Researcher: The target is an ABM domain-containing protein from Acidimicrobiales: MDVSTIAIATFRCSPEGRSALTDFLSGEEGLSVTRAYEGAIRIETLLSNDSDDVILYEEWESVEHHQAYLGWRVETGLADFMSSNGIEFEISYHELSSI

The starting nanobody, numbered sequentially along its chain, is: QVQLQESGGGLVAAGGSLRLSCAASGNTDSIFYMGWYRQAPGKERELVASISWGGSTDYADSVKGRFTISRDNAKNTVYLAMASLKPEDTAVYYCAAPSGWRTPERLRQPDGWDYWGQGTQVTVSS

In silico complex, binder last:
Amino acid sequence: MDVSTIAIATFRCSPEGRSALTDFLSGEEGLSVTRAYEGAIRIETLLSNDSDDVILYEEWESVEHHQAYLGWRVETGLADFMSSNGIEFEISYHELSSI
Amino acid sequence: QVQLQESGGGLVAAGGSLRLSCAASGNTDSIFYMGWYRQAPGKERELVASISWGGSTDYADSVKGRFTISRDNAKNTVYLAMASLKPEDTAVYYCAAPSGWRTPERLRQPDGWDYWGQGTQVTVSS
Repeated sequence: MDVSTIAIATFRCSPEGRSALTDFLSGEEGLSVTRAYEGAIRIETLLSNDSDDVILYEEWESVEHHQAYLGWRVETGLADFMSSNGIEFEISYHELSSI
Repeated sequence: QVQLQESGGGLVAAGGSLRLSCAASGNTDSIFYMGWYRQAPGKERELVASISWGGSTDYADSVKGRFTISRDNAKNTVYLAMASLKPEDTAVYYCAAPSGWRTPERLRQPDGWDYWGQGTQVTVSS
């Protein structure tokens, strides 16, 4: 298999949005589902010290695997969840370095 | 680093049709929305239509039923099919994309969009 990819997802939240997001991510439909999704390798959650941001460090087999997963989430409720909670996010993709 | 390039503008008689295209290039893997704004002389830039990666669309009331936004994900290209054009549709049309996911409220405001094309002129004569 070729080089895996790292997706950095940064969720910009209010304090209430952060609480809703972390509750979702820790629940039965949250990251346990993500970790079991095709192509997921490793998922870490970072809580920002200087804001209410939540950052996910996500290793996937490929960009395509992550985008298939994200498309599924958007179509099955993530869009409504984000809008209801005033949450926005960005994703960037990276290659893990041996440095 | 996303570059947006519009094409398809021009002069058309009232009642006519045009199709605008916008091709995205560069680091496009994180483009979740693309959309069209327009700016008529002396007016503020206004949202015309937007489309999400999943295909959900939004339209300004003034263009509903006459304009259709669509996308080709393989080409990272969005299209605006404009029919039943009116002189009031005369404007510079801008393609735009945010750098991430935005709420619908933010997408109706120009400050919710981070990348902009240079614009293409559409002129509708009577």

Modeller: Every structure and binding effect here is computed rather than measured.

Researcher: Does Asp29Phe, in CDR1, make the binder stick better? Asp29 has no assignable contacts, since the starting design lacks a reliable pose.

Modeller: Yes, predicted binding improves, and this variant becomes the baseline. Phe29 rests against target Gln67 and Tyr93. An aromatic ring probably suits that surface better than a carboxylate, which is costly to shield from water.

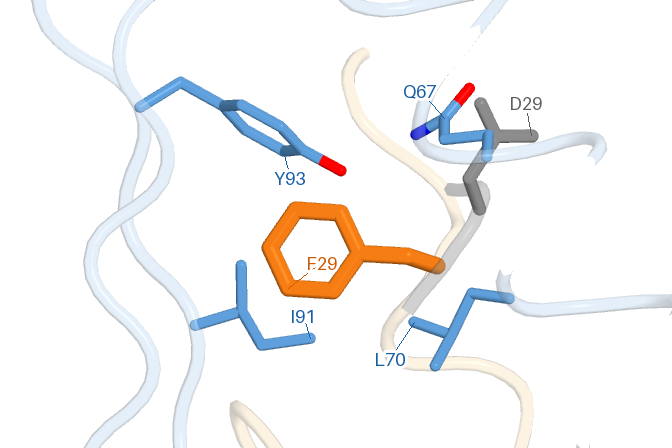
Asp29Phe near target Gln67, Leu70, Ile91 and Tyr93, with the old side chain gray, the new one orange and target residues blue. Here and below, any dashes link polar atoms that lie close in one sampled model; some don't hold up in repeat predictions, and the text doesn't count them.

Researcher: Is binding worse or better with Phe29Tyr plus Gly100Tyr and Thr103Met in CDR3? Gly100 grazes target Phe89 and Glu90, while Thr103 contacts target Gly86 and hydrogen-bonds to Glu88.

Modeller: Far worse in the prediction, with no dependable pose. A ring replacing glycine may crowd the interface, and methionine lacks threonine's hydroxyl, but these effects cannot be separated.

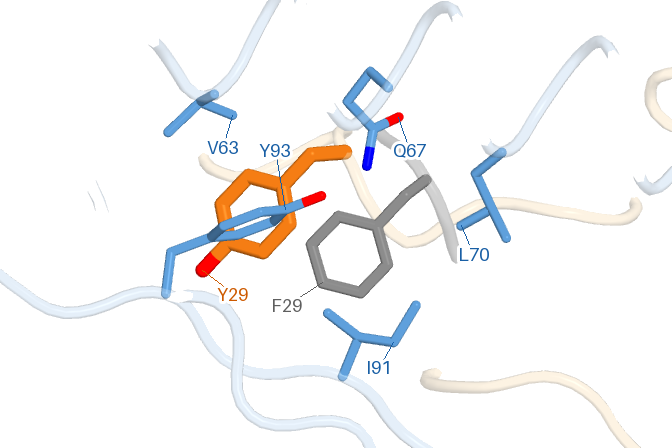
Phe29Tyr near target Gln67, Leu70, Ile91 and Tyr93.

Researcher: Would Phe29Tyr with Ser30Val and Thr103Pro be a step backward? Ser30, in CDR1, has no lasting contact, and the other two sit as before.

Modeller: No, a predicted step forward, and all three enter the baseline. The pose shifts, putting Tyr29 against target Ser92 and Pro103 against Glu88. Val30 nestles among target Leu70, Ile91 and Tyr93 and pairs backbones with Ile91. Binder Thr28 likewise pairs with Tyr93, Phe32 gains Ile91 and Trp101 gains Ser83, although Arg102 loses its salt bridge to Glu90. Valine is hydrophobic and favors extended backbones, so it plausibly helps CDR1 align with the target's strand.

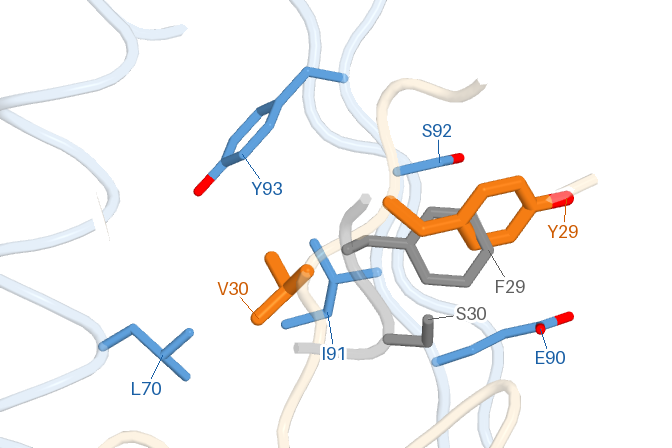
Phe29Tyr and Ser30Val near target Leu70, Ile91, Ser92 and Tyr93.

Researcher: Would Thr28Ile, Phe32Trp and Gly100Thr strengthen the grip? In CDR1, Thr28 has that backbone bond and Phe32 contacts target Leu70, Phe89 and Ile91. Gly100 still skims Phe89 and Glu90.

Modeller: No, the modelled grip weakens sharply, and no convincing pose emerges. All three add bulk, which may be too much at once, but none can be singled out.

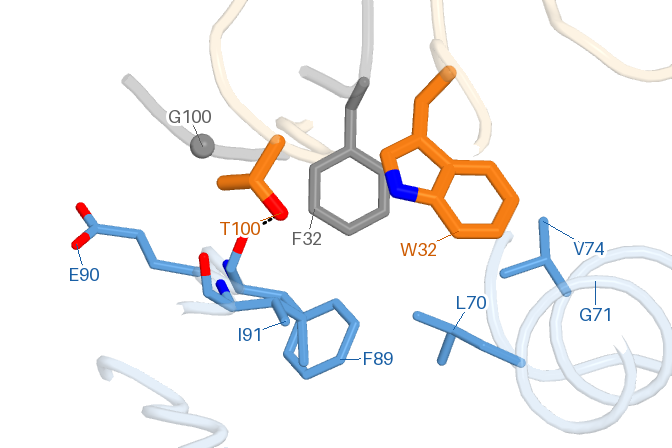
Phe32Trp and Gly100Thr near target Leu70, Phe89, Glu90 and Ile91.

Researcher: Do Thr28Trp, Gly100Ala and Pro104Tyr make it stick better? Thr28 and Gly100 sit as before, and Pro104, in CDR3, brushes target Ser83.

Modeller: Yes, computed binding improves, so these carry forward. Trp28 keeps the backbone bond to target Tyr93, Ala100 leans on Glu90, and Tyr104 finds no steady partner. Alanine's methyl may fill a small gap, though its share of the gain is unknown.

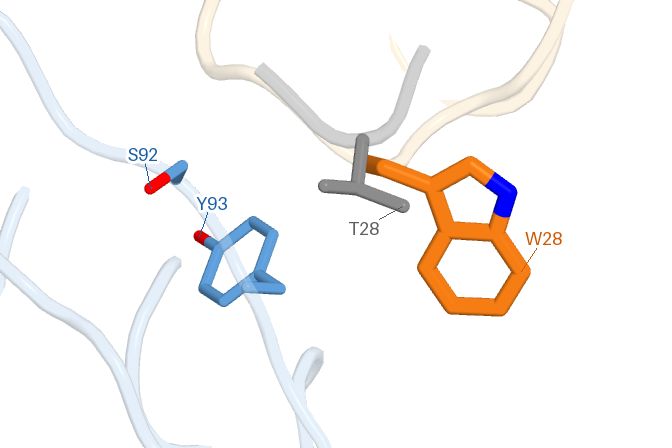
Thr28Trp near target Ser92 and Tyr93.

Researcher: Is binding worse or better with Trp28Ile and Phe32Trp? Trp28 bonds to target Tyr93, and Phe32 now lies against Phe89 and Ile91.

Modeller: Much worse, as modelled. Ile28 loses steady contact, and Trp32 touches target Leu70, Val74 and Phe89. Binder Tyr29 gains Tyr93, but Val30 loses Tyr93 and Ile91, including its backbone bond. CDR1 appears to peel off the strand.

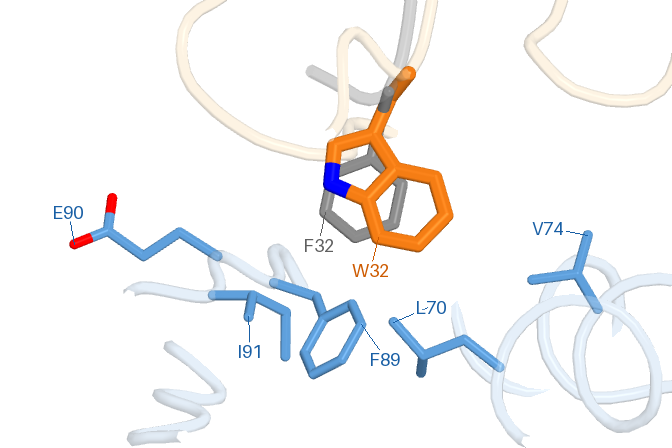
Phe32Trp near target Leu70, Val74, Phe89 and Ile91.

Researcher: Would Phe32Tyr and Arg102Ser be a step backward? Phe32 has those same contacts, and Arg102, in CDR3, forms a salt bridge with target Glu88.

Modeller: Yes, predicted binding worsens greatly. Tyr32 touches only target Val74, Ser102 hydrogen-bonds to Glu88, and binder Trp53 loses Gly71. A hydroxyl may fit poorly in the hydrophobic patch, and the lost charge pairing could contribute.

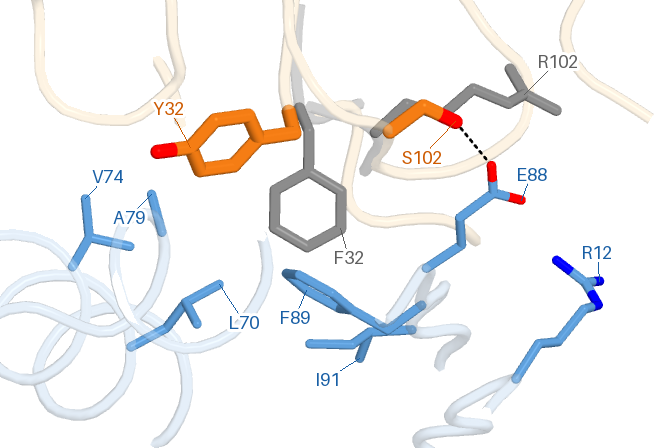
Phe32Tyr and Arg102Ser near target Val74, Glu88, Phe89 and Ile91.

Researcher: Would Tyr29Phe, Phe32His and Pro103Ala strengthen the grip? The old residues touch target Ser92, the Phe89 and Ile91 patch, and Glu88, respectively.

Modeller: No, the expected grip is far weaker, with no trustworthy pose. Polar histidine may suit that patch badly, and removing proline may loosen CDR3, but both are guesses.

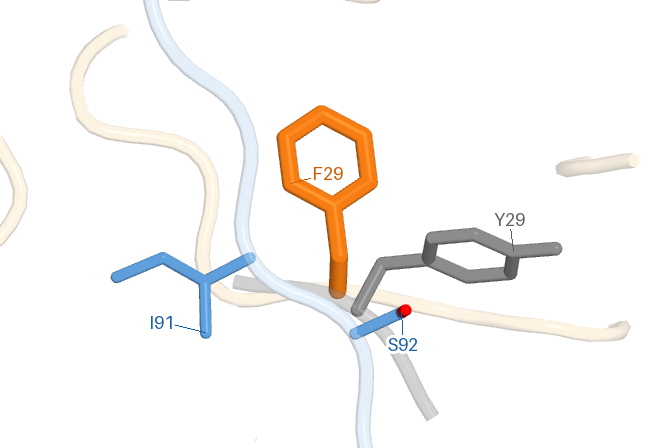
Tyr29Phe near target Ile91 and Ser92.

Researcher: Does Trp28Ile alone make it stick better? Trp28 contributes its backbone bond to target Tyr93.

Modeller: No, it makes predicted binding worse. Ile28 keeps that bond and even adds contact with target Ser92, so the contacts don't explain the decline.

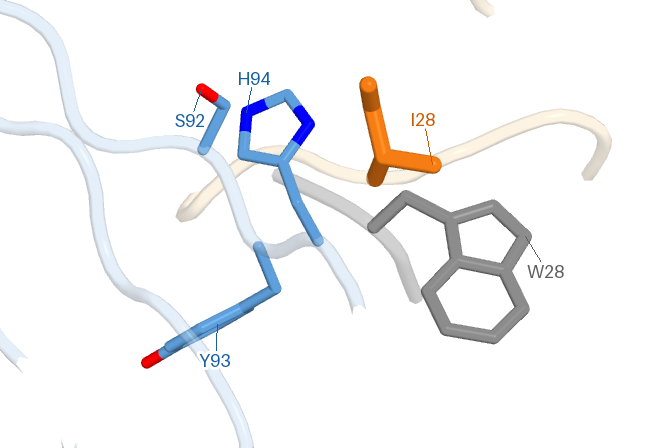
Trp28Ile near target Ser92, Tyr93 and His94.

Researcher: Is binding worse or better with Trp28Phe, Val30Thr and Trp53Phe? Trp28 and Val30 pair with the target's strand, while Trp53, in CDR2, covers its helix at Gln67, Leu70 and Gly71.

Modeller: Far worse, by the computation. Phe28 loses steady contact, Thr30 only grazes target Gln67 and Tyr93, and Phe53 just reaches Gln67. Binder Tyr29 trades Ser92 for a hydrogen bond from its backbone to Gln67. Smaller rings and a hydroxyl replacing valine's methyl probably erode the hydrophobic fit.

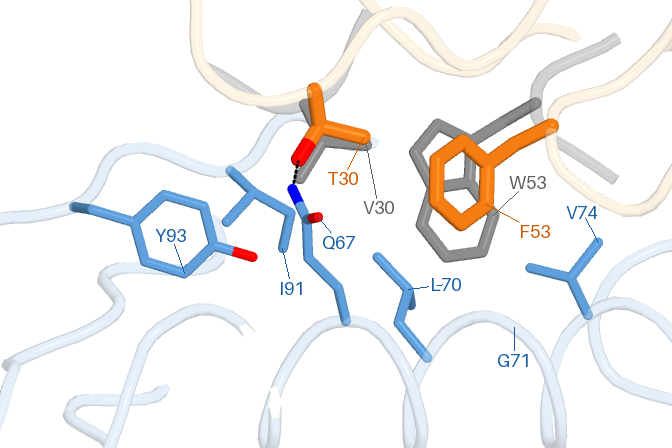
Val30Thr and Trp53Phe near target Gln67, Leu70, Ile91 and Tyr93.

Researcher: Would Val30Ile and Trp101Tyr be a step backward? Val30 sits on target Leu70, Ile91 and Tyr93. Trp101, in CDR3, contacts target Ala79, Met82, Ser83, Ile87 and Phe89, pairing backbones with Phe89.

Modeller: Yes, modelled binding worsens a great deal. Tyr101 keeps the pairing and hydrogen-bonds to target Ala79's backbone, but loses Ser83 and Ile87. Ile30 leaves the strand, touching Gln67 and Leu70, and binder Trp28 loses its backbone bond. New contacts from binder Tyr29 to Tyr93 and Pro103 to Gly86 don't compensate. Isoleucine may be too large for its spot, and tyrosine too small.

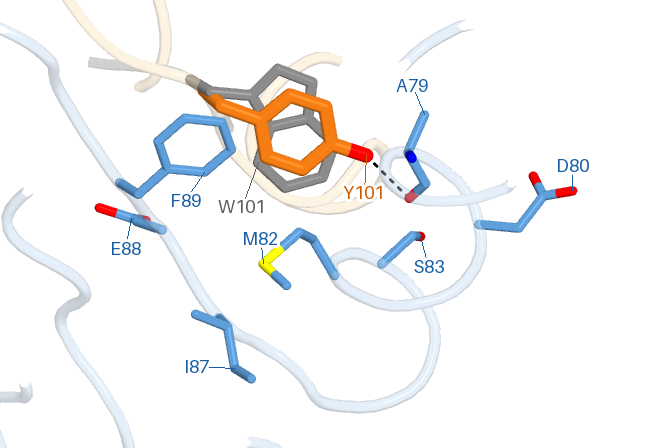
Trp101Tyr near target Ala79, Met82, Ser83, Ile87 and Phe89.

Researcher: Would Phe32Trp with Pro98Val strengthen the grip? Phe32 rests on target Phe89 and Ile91, and Pro98, in CDR3, makes no steady contact.

Modeller: Yes, it strengthens predicted binding, and both join the baseline. Trp32 spans target Leu70, Phe89 and Ile91, while Val98 stays off the target. Binder Ser99 gains a hydrogen bond to Glu90, although Ala100 loses its packing there and Arg102 its salt bridge to Glu88. The earlier Trp32 variants both carried Ile28, which is unfavorable alone. Valine may also let CDR3 accommodate the larger ring.

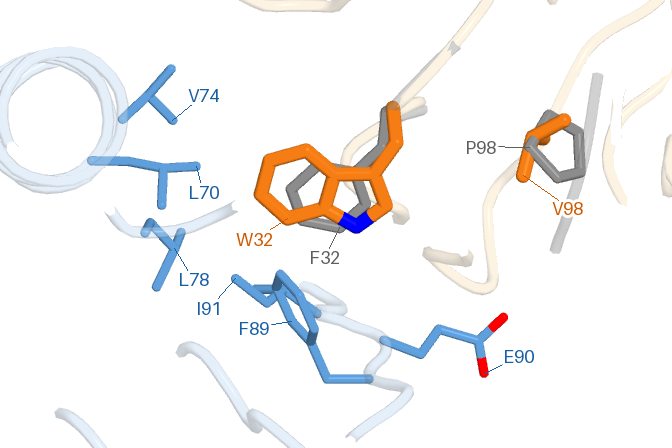
Phe32Trp and Pro98Val near target Leu70, Phe89, Glu90 and Ile91.

Researcher: Do Tyr29Trp and Arg102Ser make it stick better? Tyr29 now lies across target Glu90 and Ser92, and Arg102 against Glu88.

Modeller: No, computed binding stays roughly where it was, so the baseline stands. Trp29 keeps the same partners, and Ser102 hydrogen-bonds to target Glu88. Binder Trp32 swaps Ile91 for Val74, Ala100 gains Glu90, Pro103 gains Gly86, and Arg106 loses its salt bridge to Glu88. Gains and losses may cancel. Ser102 seems tolerable here, casting more suspicion on Tyr32 in the earlier pair.

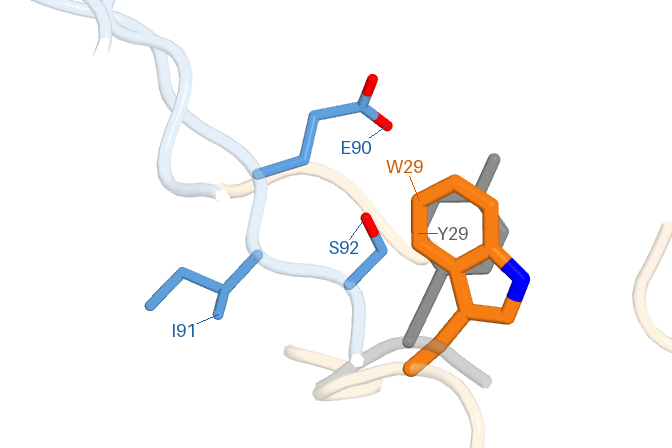
Tyr29Trp near target Glu90, Ile91 and Ser92.

Researcher: Is binding worse or better with Trp53Leu and Ser99Tyr? Trp53 covers target Gln67, Leu70, Gly71 and Val74, and Ser99, in CDR3, hydrogen-bonds to Glu90.

Modeller: Predicted to be far worse. Leu53 retains only target Leu70, and Tyr99 skims Phe89 and Glu90 without that bond. Leucine probably cannot match a broad ring lying over the flat spot left by the helix's glycine.

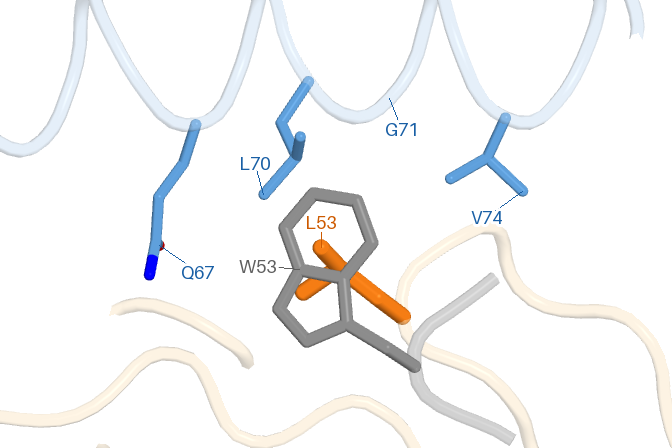
Trp53Leu near target Gln67, Leu70, Gly71 and Val74.

Researcher: Would Trp53Tyr, Ser99Arg and Pro103Ser be a step backward? Trp53 and Ser99 sit as before, and Pro103 now just brushes target Ser83.

Modeller: Yes, expected binding drops steeply. Tyr53 keeps only target Leu70, Arg99 grazes Phe89 and Glu90, Ser103 grazes Glu88, and binder Trp32 exchanges Ile91 for Val74. Despite its opposite charge, arginine forms no salt bridge with Glu90, perhaps because the position suits a short side chain.

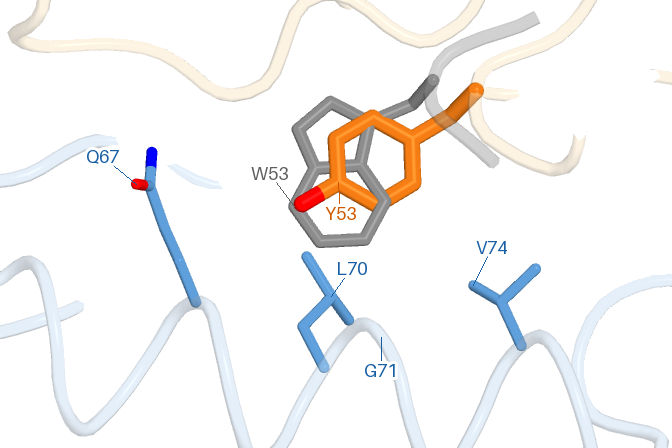
Trp53Tyr near target Gln67, Leu70, Gly71 and Val74.

Researcher: Would Trp53Asp and Gly54Tyr strengthen the grip? Trp53 covers the target's helix, while its CDR2 neighbor Gly54 has no lasting contact.

Modeller: No, the modelled grip weakens severely. Asp53 has no steady partner, and Tyr54 reaches only target Val74. Binder Ala100 gains Glu90, Pro103 gains Glu88 and Arg102 recovers its salt bridge, but Trp28 and Val30 lose their backbone bonds, and Val30 loses Leu70. A carboxylate likely suits this largely nonpolar face poorly.

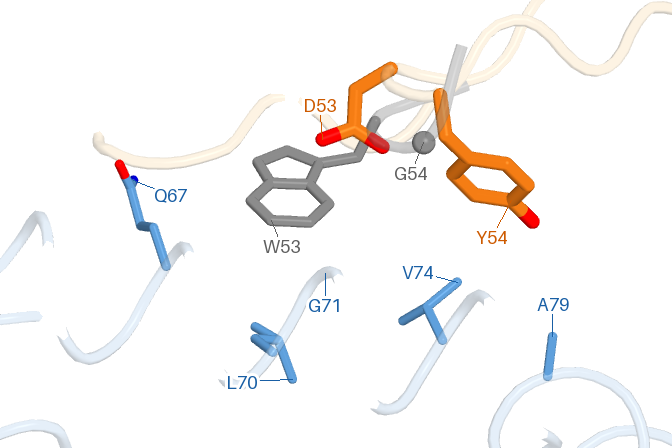
Trp53Asp and Gly54Tyr near target Gln67, Leu70, Gly71 and Val74.

Researcher: Does Ala100Thr make it stick better? Ala100 only lightly touches target Phe89 and Glu90.

Modeller: Yes, predicted binding improves, making this the baseline. Thr100 hydrogen-bonds to target Glu90, and its compact hydroxyl-bearing side chain probably suits that carboxylate. Threonine's earlier poor showing here may reflect its companion substitutions or the different baseline.

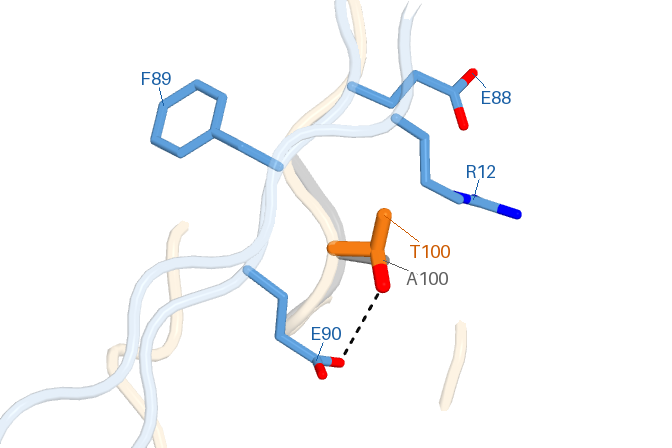
Ala100Thr near target Glu88, Phe89 and Glu90.

Researcher: Which design is best overall, and what does this target want?

Modeller: That last variant, predicted to bind far better than the start, with a well-defined interface: QVQLQESGGGLVAAGGSLRLSCAASGNWYVIWYMGWYRQAPGKERELVASISWGGSTDYADSVKGRFTISRDNAKNTVYLAMASLKPEDTAVYYCAAVSTWRPYERLRQPDGWDYWGQGTQVTVSS

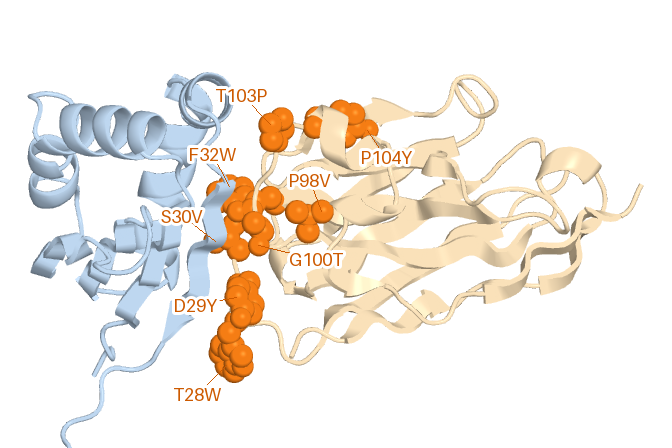
The final complex, target pale blue and binder pale orange, with side chains that differ from the start as orange spheres.

Modeller: The predictions favor backbone pairing along the target's strand, with binder Trp28 to Tyr93, Val30 to Ile91 and Trp101 to Phe89. They also favor hydrophobic cover between strand and helices: compact valine at binder position 30, and tryptophans at 32 over Leu70, Phe89 and Ile91, at 53 along Gln67 to Val74, and at 101 against Ala79, Met82, Ser83 and Phe89.

An aromatic ring at binder position 29 lies over target Glu90 and Ser92. The short hydroxyl side chains of binder Ser99 and Thr100 suit Glu90, while Arg102 and Arg106 pair with Glu88, although Arg102 appears replaceable.

The predictions argue against isoleucine at binder position 28. Less certainly, because those substitutions came in groups, they disfavor smaller residues at 53 or 101, threonine or isoleucine at 30, tyrosine or histidine at 32, and bulky residues at 99 or 100.